Student: Which surface of this NUDIX domain-containing protein does the 64-residue minibinder cover?

The target is: MRFCPKCGNGLIWKDIDGKSRKACSSDGCPYVFWDNPTPVVAAVVEYEGDVVLVRNKGWPEKMFGLISGFLEKGESPDDAVLREVREELDLDGTIESFIGYYPFFEMNQLILAFSVITRGTIRMGDELEEYRRVSPAKLKPWPFGTGPAVKDWLLKKGVSQY

The starting binder is: SKEELEKQIEEIKKKLYELNNKLFKTKDPKEIEELSDEIIKLQKELSEKSGYRVRFVVPIDNFN

Predicted complex (target, then binder):
């Protein structure tokens, strides 16, 4: 962000309570760019005993992830994750559990991860290119982003070798 | 230019594919950390250049 959204003047680095932050260059404008982490909801989607992984259009081949999306204004994380499952896969979901929260510092995100049991017929939304159904026994967690949530979910299910 | 940007995006996608395949195959903790750092860096660059939000990676071979 280069410009103040309140007045249009440039942002500059200022010391605010002993911490360097971008703030409006105008002496009369109190705006500070706090750069708060973005809340993201993610779902381990269970469908007929499998976990559903997805790949967006425009994404590299063979790179899949969890159903995920941004928390919207006025929306609880539980509602957000069920909305994302409906939007991306056209499935009816029920929250099985809250898996946990997972900071992703490199992306300035806070991931809120849920286990969601689903029913229906998978119909991909316009943003998806591909989905895969993976048995829990074959699912291998990755070491960053949403990967720790998958690992914790597998441990709860008693599937993981670790 | 737009054409140069698209070329850069495709190069990032190809490298991400290669690094993910390596990540799946290694059990060396140091190599896992190094590959993870590089993959995250490239995903961030891809998001910035493409305007798409990053969906977090899964190596394809965890389906088998």
């Amino acid at each position: 962000m280069r410009f103040c959204p309140k007045c249009g003047n440039g942002l500059i680095w200022k010391d605010i309570d002993g911490k360097s932050r971008k703030a409006c260059s105008s002496d009369g404008c109190p705006y500070v760019f706090w750069d708060n982490p973005t809340p993201v909801v993610a779902a381990v989607v269970e469908y007929e005993g499998d976990v559903v992984l997805v790949r967006n259009k425009g994404w590299p081949e063979k790179m899949f992830g969890l159903i995920s999306g941004f928390l919207e204004k006025g929306e609880s994380p539980d509602d957000a994750v069920l909305r994302e499952v409906r939007e991306e896969l056209d499935l009816d979901g029920t929250i099985e559990s809250f898996i946990g929260y997972y900071p992703f510092f490199e992306m300035n995100q806070l991931i809120l991860a849920f286990s969601v049991i689903t029913r229906g017929t998978i119909r991909m939304g316009d943003e998806l290119e591909e989905y895969r159904r993976v048995s829990p026994a074959k699912l291998k967690p990755w070491p960053f982003g949403t990967g720790p949530a998958v690992k914790d979910w597998l441990l709860k299910k008693g599937v993981s070798q670790y | 230019s737009k054409e140069e940007l698209e070329k850069q995006i495709e190069e990032i996608k190809k490298k991400l594919y290669e690094l993910n395949n390596k990540l799946f195959k290694t059990k060396d903790p140091k190599e896992i950390e190094e590959l993870s750092d590089e993959i995250i860096k490239l995903q961030k660059e891809l998001s910035e250049k493409s305007g798409y939000r990053v969906r977090f990676v899964v190596p394809i071979d965890n389906f088998n």

Tutor: Mostly loops, around target Trp59 to Phe64 and Lys140 to Thr146, plus Phe104 to Ile111. The binder meets them with two helices and a tail. All structures and outcomes here are computed, not measured. Each candidate alters the template, our best binder so far.

Student: Binder Phe56 rests against target Phe104, Ile111, Gly145 and Thr146, and Val57 against target Met63. What about Phe56 to Asn with Val57 to Pro?

Tutor: Predicted binding is reduced. No reliable pose emerges, so contacts cannot apportion the blame.

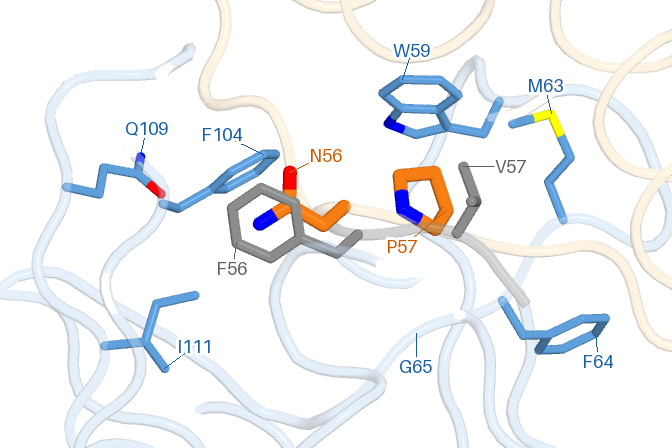
Phe56 to Asn and Val57 to Pro near target Met63 and Phe104, with old side chains gray, new ones orange and target residues blue. Only one of the repeated predictions is pictured each time, with dashes for its possible hydrogen bonds; only those that persist from model to model count as bonds in the text.

Student: And Asn62 to Ala? That asparagine grazes target Lys138 and Lys140.

Tutor: It is predicted to be harmless. Alanine still brushes Lys138, and the template stays.

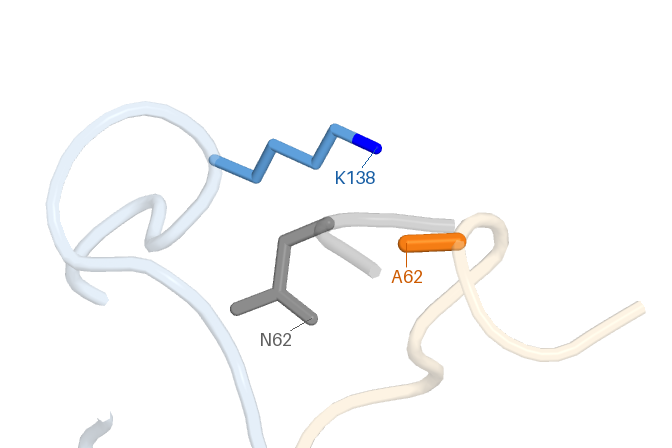
Asn62 to Ala near target Lys138, with the old binder overlaid on the new pose.

Student: Binder Asn64 also grazes target Lys138. What does Asn64 to Gln do?

Tutor: Predicted binding is unchanged. Glutamine finds no lasting partner, and there is probably little to lose.

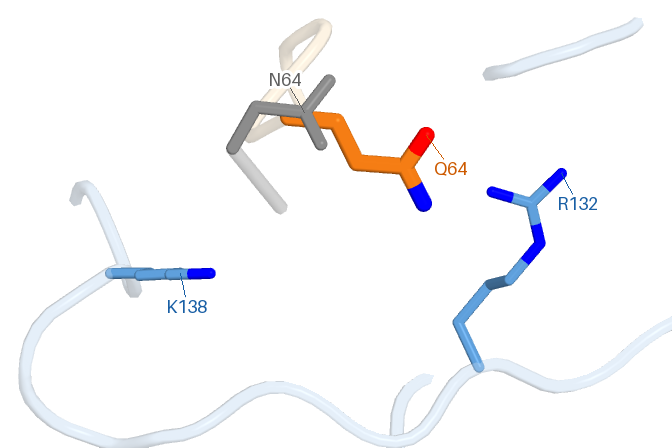
Asn64 to Gln near target Arg132 and Lys138.

Student: Take Ile40 to Asp with Phe63 to Tyr. The isoleucine meets target Phe104, Glu106 and Phe144, the phenylalanine target Leu53 and Val134.

Tutor: Predicted binding is greatly reduced, with no dependable pose. Both add polarity at largely oily sites, and aspartate may repel Glu106, but either could be responsible.

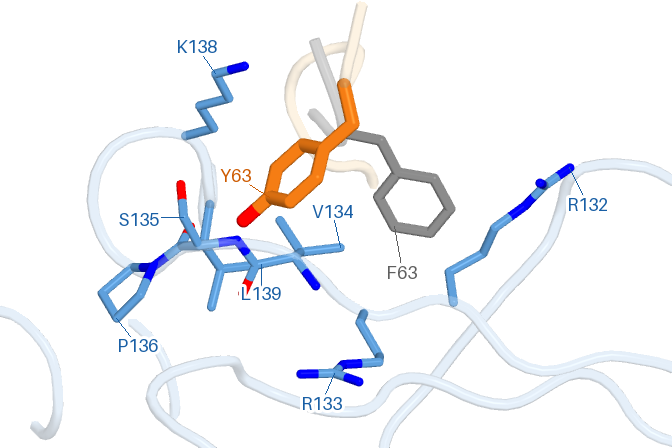
Phe63 to Tyr near target Val134 and Leu139, overlaid on the earlier pose.

Student: What about Arg53 to Tyr, where the tail lies against target Phe70?

Tutor: Predicted binding is improved, making this the template. Tyrosine keeps Phe70 and adds a hydrogen bond to target Gln109 and a backbone one to target Trp59. Its ring and hydroxyl plausibly suit this partly aromatic, partly polar patch.

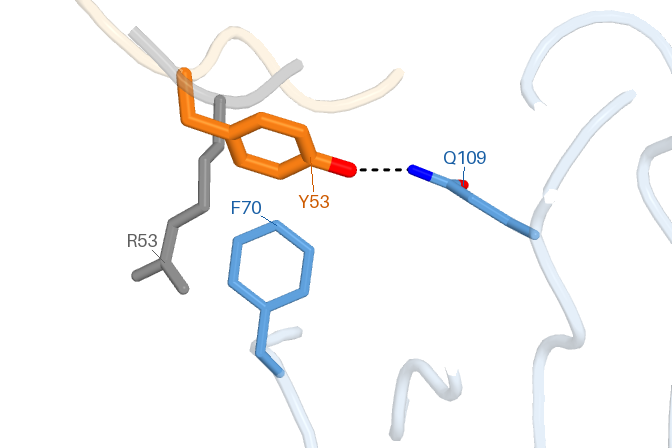
Arg53 to Tyr near target Phe70 and Gln109.

Student: Binder Ser36 touches target Phe144, while Arg55 touches target Trp59, hydrogen-bonds to Ser68 and forms a salt bridge with Glu88. How do Ser36 to Asp and Arg55 to Tyr fare?

Tutor: Together they are predicted to be harmful. Aspartate only skims target Pro143 and Phe144, and tyrosine rests on target Met107. Lost polar bonds or charge beside a ring could explain it.

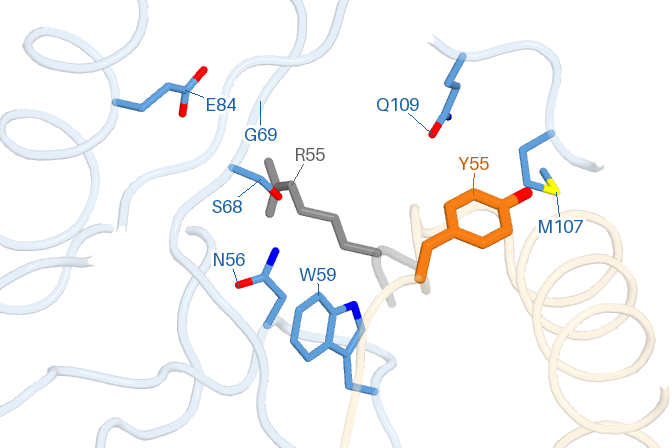
Arg55 to Tyr near target Trp59, Ser68 and Met107.

Student: And Val54 to Ile, against target Trp59?

Tutor: That leaves predicted binding unchanged. Isoleucine meets the same ring, apparently gaining nothing from its extra carbon.

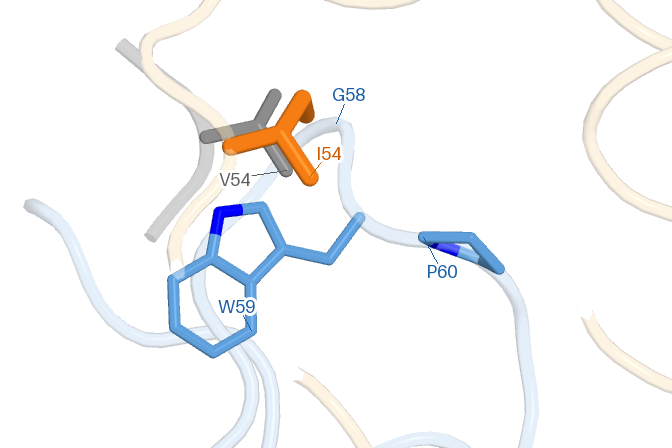
Val54 to Ile near target Trp59.

Student: Suppose Phe56 to Asn accompanies Asn64 to Gln. Here the phenylalanine contacts target Phe104, Met107 and Phe144, while Asn64 has no stable partner.

Tutor: Predicted binding is improved, and both enter the template. Binder Asn56 sits against target Gly145 and Thr146, hydrogen-bonding to the latter's backbone, while Gln64 brushes target Arg132 and Lys138. Since Gln64 alone is neutral in the starting binder, that bond is the likelier cause, though Asn56 is not isolated.

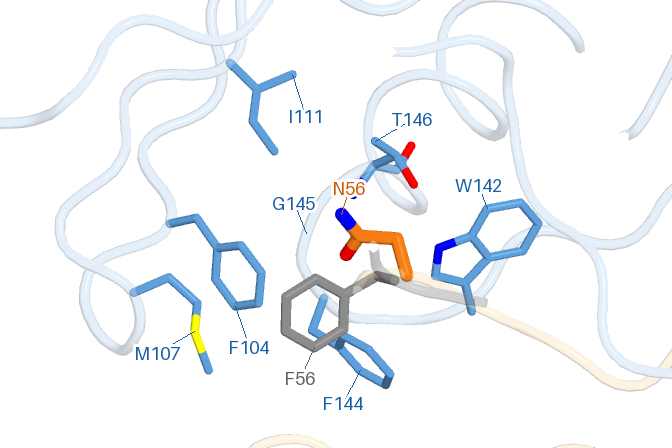
Phe56 to Asn near target Phe104, Gly145 and Thr146.

Student: Binder Val57 now touches target Trp59 and Met63, and Asn62's backbone bonds to target Lys140. What of Val57 to Pro with Asn62 to Ala?

Tutor: Predicted binding is sharply reduced. The binder shifts, proline only grazes target Ser68 and Gln109, and the bonds to target Lys140 and Thr146 vanish. Proline's rigid backbone may distort the tail, though alanine could contribute.

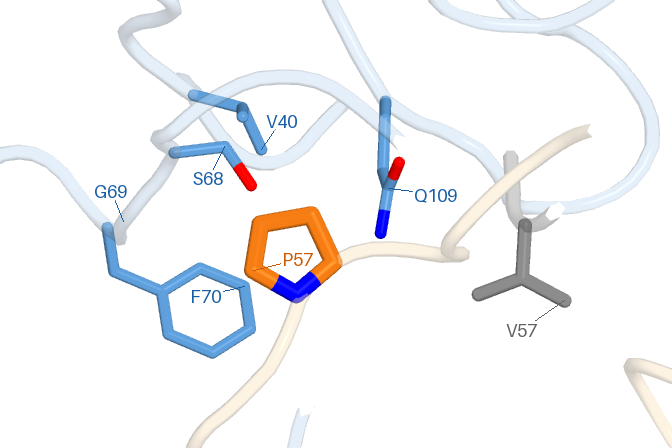
Val57 to Pro near target Ser68 and Gln109, with the old binder overlaid on the new pose.

Student: In the first helix, Leu16 leans on target Met63. Does Leu16 to Ile matter?

Tutor: It is predicted to be harmful. Isoleucine scarcely reaches Met63, perhaps because it branches closer to the backbone.

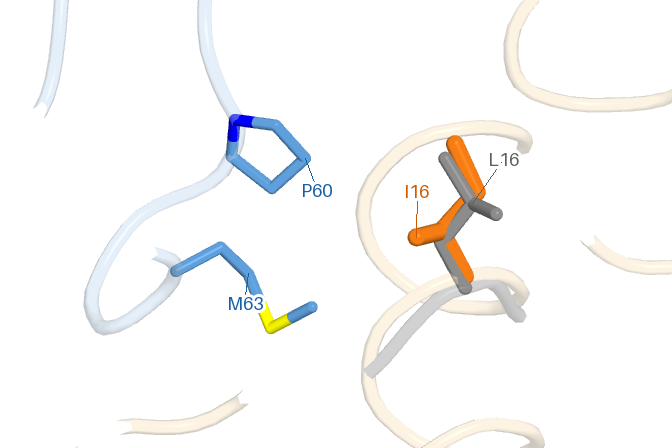
Leu16 to Ile near target Pro60 and Met63.

Student: What about Asn62 to Arg, at that backbone bond to target Lys140?

Tutor: This candidate's predicted binding is greatly reduced. The bond disappears, as do binder Tyr53's bonds to target Trp59 and Gln109. Repulsion between arginine and lysine is one possible cause.

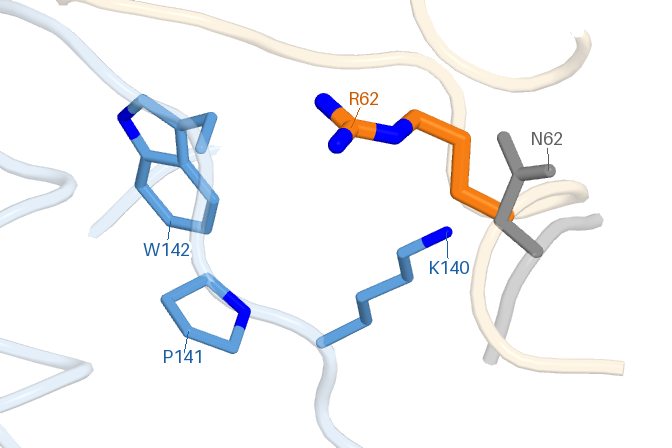
Asn62 to Arg near target Lys140 and Trp142.

Student: In the second helix, Gln43 just brushes target Phe144. And Gln43 to Phe?

Tutor: It is predicted to be very harmful. The ring reaches target Trp59, Pro60 and Met63, but the binder moves and its Tyr53 loses the Trp59 bond. The bulk probably crowds a patch the tail already occupies.

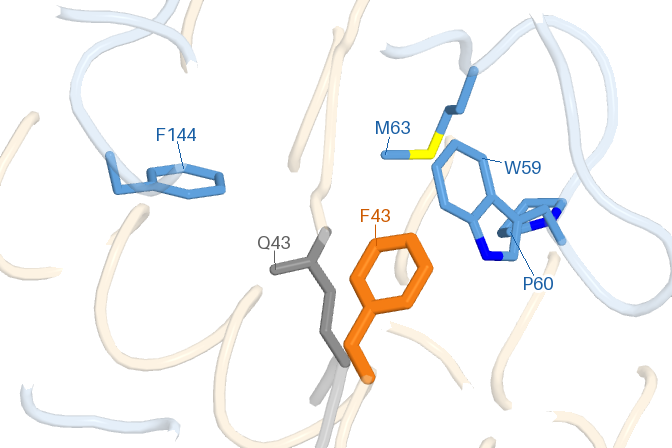
Gln43 to Phe near target Trp59, Pro60 and Met63.

Student: How does Asn62 to Ala fare alone, now that this position bonds to target Lys140?

Tutor: Here predicted binding is reduced. The backbone bond survives, so local contacts don't explain it. Elsewhere, binder Leu16 and Arg55 lose target Met63 and Met107, respectively.

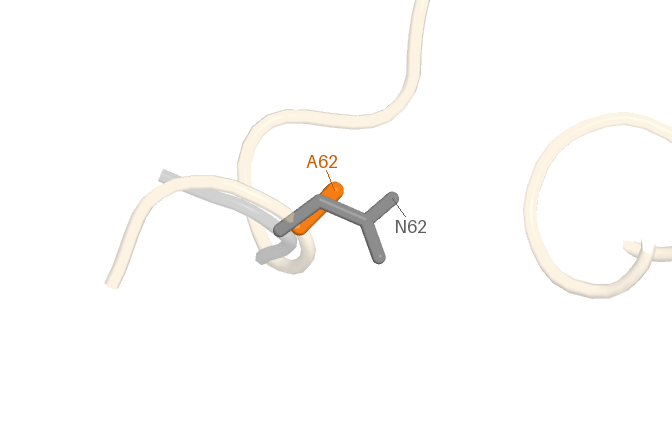
Asn62 to Ala, with no target residue near enough to draw.

Student: And Leu23 to Asp, where the first helix covers target Pro143?

Tutor: Predicted binding is severely reduced. Aspartate holds no contact, the pose changes, and binder Phe24 leaves target Lys140 and Trp142. A short, charged group presumably cannot replace leucine's nonpolar packing.

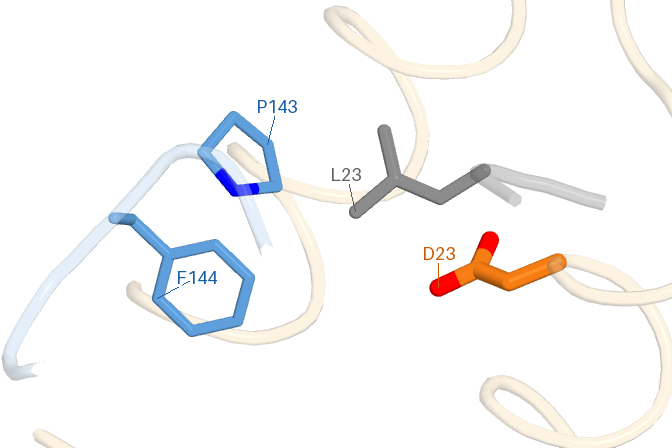
Leu23 to Asp near target Pro143 and Phe144.

Student: What about Val57 to Ile, against target Trp59 and Met63?

Tutor: It is predicted to be helpful and joins the template. Isoleucine keeps both partners and adds target Pro60 and Phe64, likely filling spare hydrophobic space.

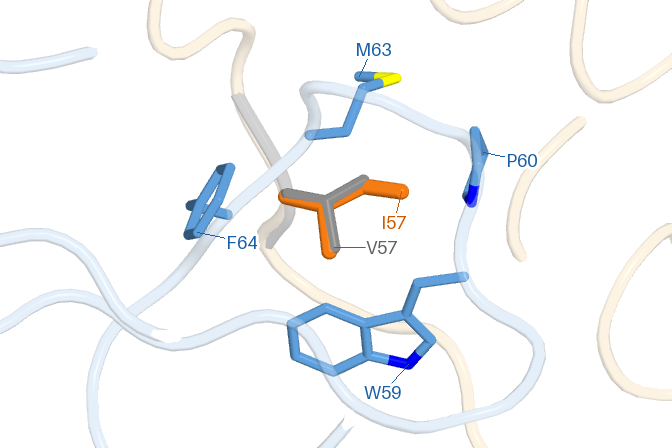
Val57 to Ile near target Trp59, Pro60, Met63 and Phe64.

Student: Binder Leu16 now only skims target Pro60 and Met63. What does Leu16 to Ile do here?

Tutor: Predicted binding is unchanged. Isoleucine grazes Met63, and with leucine already loose, there may be less to lose.

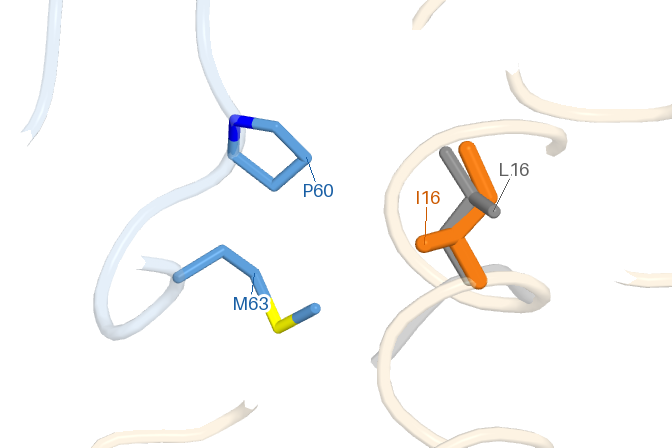
Leu16 to Ile beside target Pro60 and Met63.

Student: And Val54 to Ile on this template, still against target Trp59?

Tutor: The substitution is predicted to be harmless. The contact persists, and the template keeps valine.

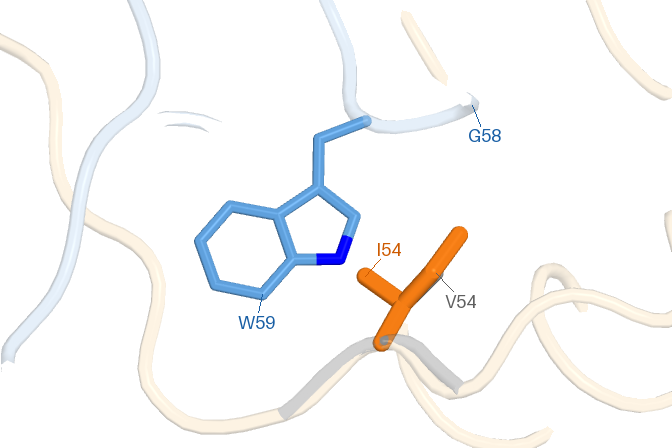
Val54 to Ile near target Gly58 and Trp59.

Student: Suppose Val54 to Ile comes with Ile57 to Pro. Both positions touch target Trp59, and Ile57 also meets target Pro60, Met63 and Phe64.

Tutor: Predicted binding is reduced. Proline loses Pro60 and Phe64 and is the probable cause, since the other substitution alone is neutral.

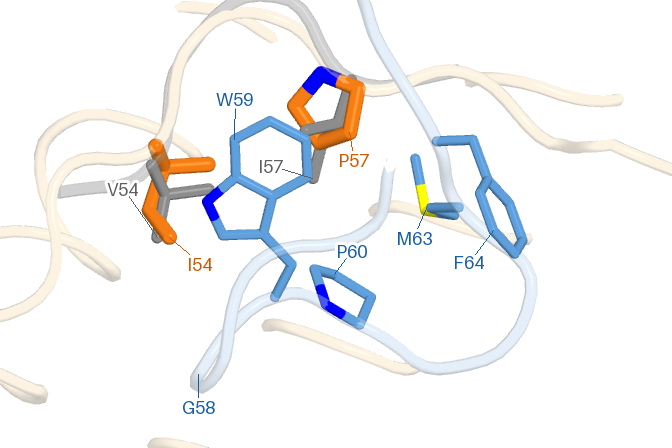
Ile57 to Pro and Val54 to Ile near target Trp59, Met63 and Phe64.

Student: And Leu16 to Ile with Val54 to Ile, where leucine skims target Pro60 and Met63 and valine meets target Trp59?

Tutor: Together they leave predicted binding unchanged. Ile16 brushes Met63 and Ile54 keeps Trp59, just as each does separately.

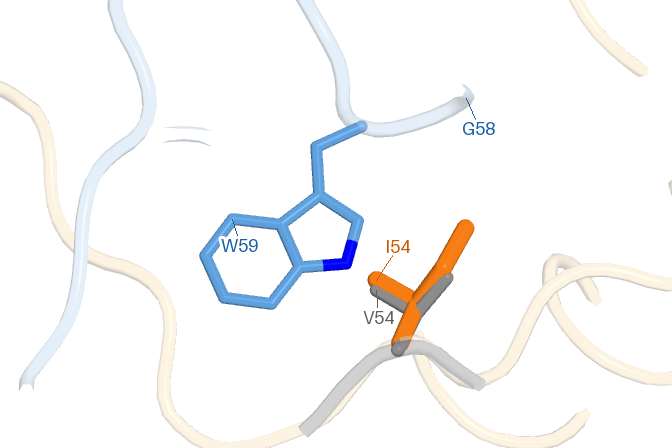
Val54 to Ile beside target Gly58 and Trp59.

Student: Which candidate is best overall?

Tutor: The one carrying Arg53 to Tyr, Phe56 to Asn, Val57 to Ile and Asn64 to Gln. Its predicted binding is greatly improved over the start, with a confidently modelled interface.

Its sequence is: SKEELEKQIEEIKKKLYELNNKLFKTKDPKEIEELSDEIIKLQKELSEKSGYYVRNIVPIDNFQ

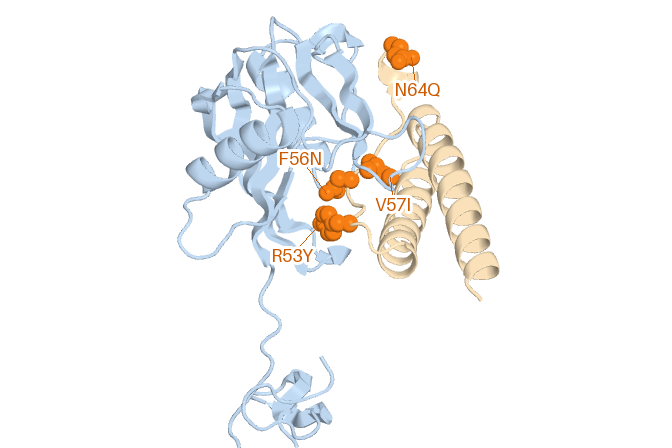
The final complex, with the target pale blue, the binder pale orange and substituted side chains as orange spheres.

Student: So what does this target want from a binder?

Tutor: In the tail, the predictions favor a hydrogen-bonding aromatic at 53 for target Phe70 and Gln109, isoleucine at 57 for the patch around target Met63, and probably a small amide at 56 for target Thr146's backbone. Binder Val58 and Ile60 pair backbones with target Phe64 and Lys62, while Phe63 fills a largely nonpolar site. On the helices, they favor keeping hydrophobic Leu23 and Ile40 over target Pro143 and Phe144.

They disfavor proline at binder position 57, aspartate at 23, a bulky ring at 43, and replacing Asn62 once it bonds to the target. Aspartate at 36 with tyrosine at 55, and aspartate at 40 with tyrosine at 63, are also predicted to be harmful, though that evidence applies only to the pairs.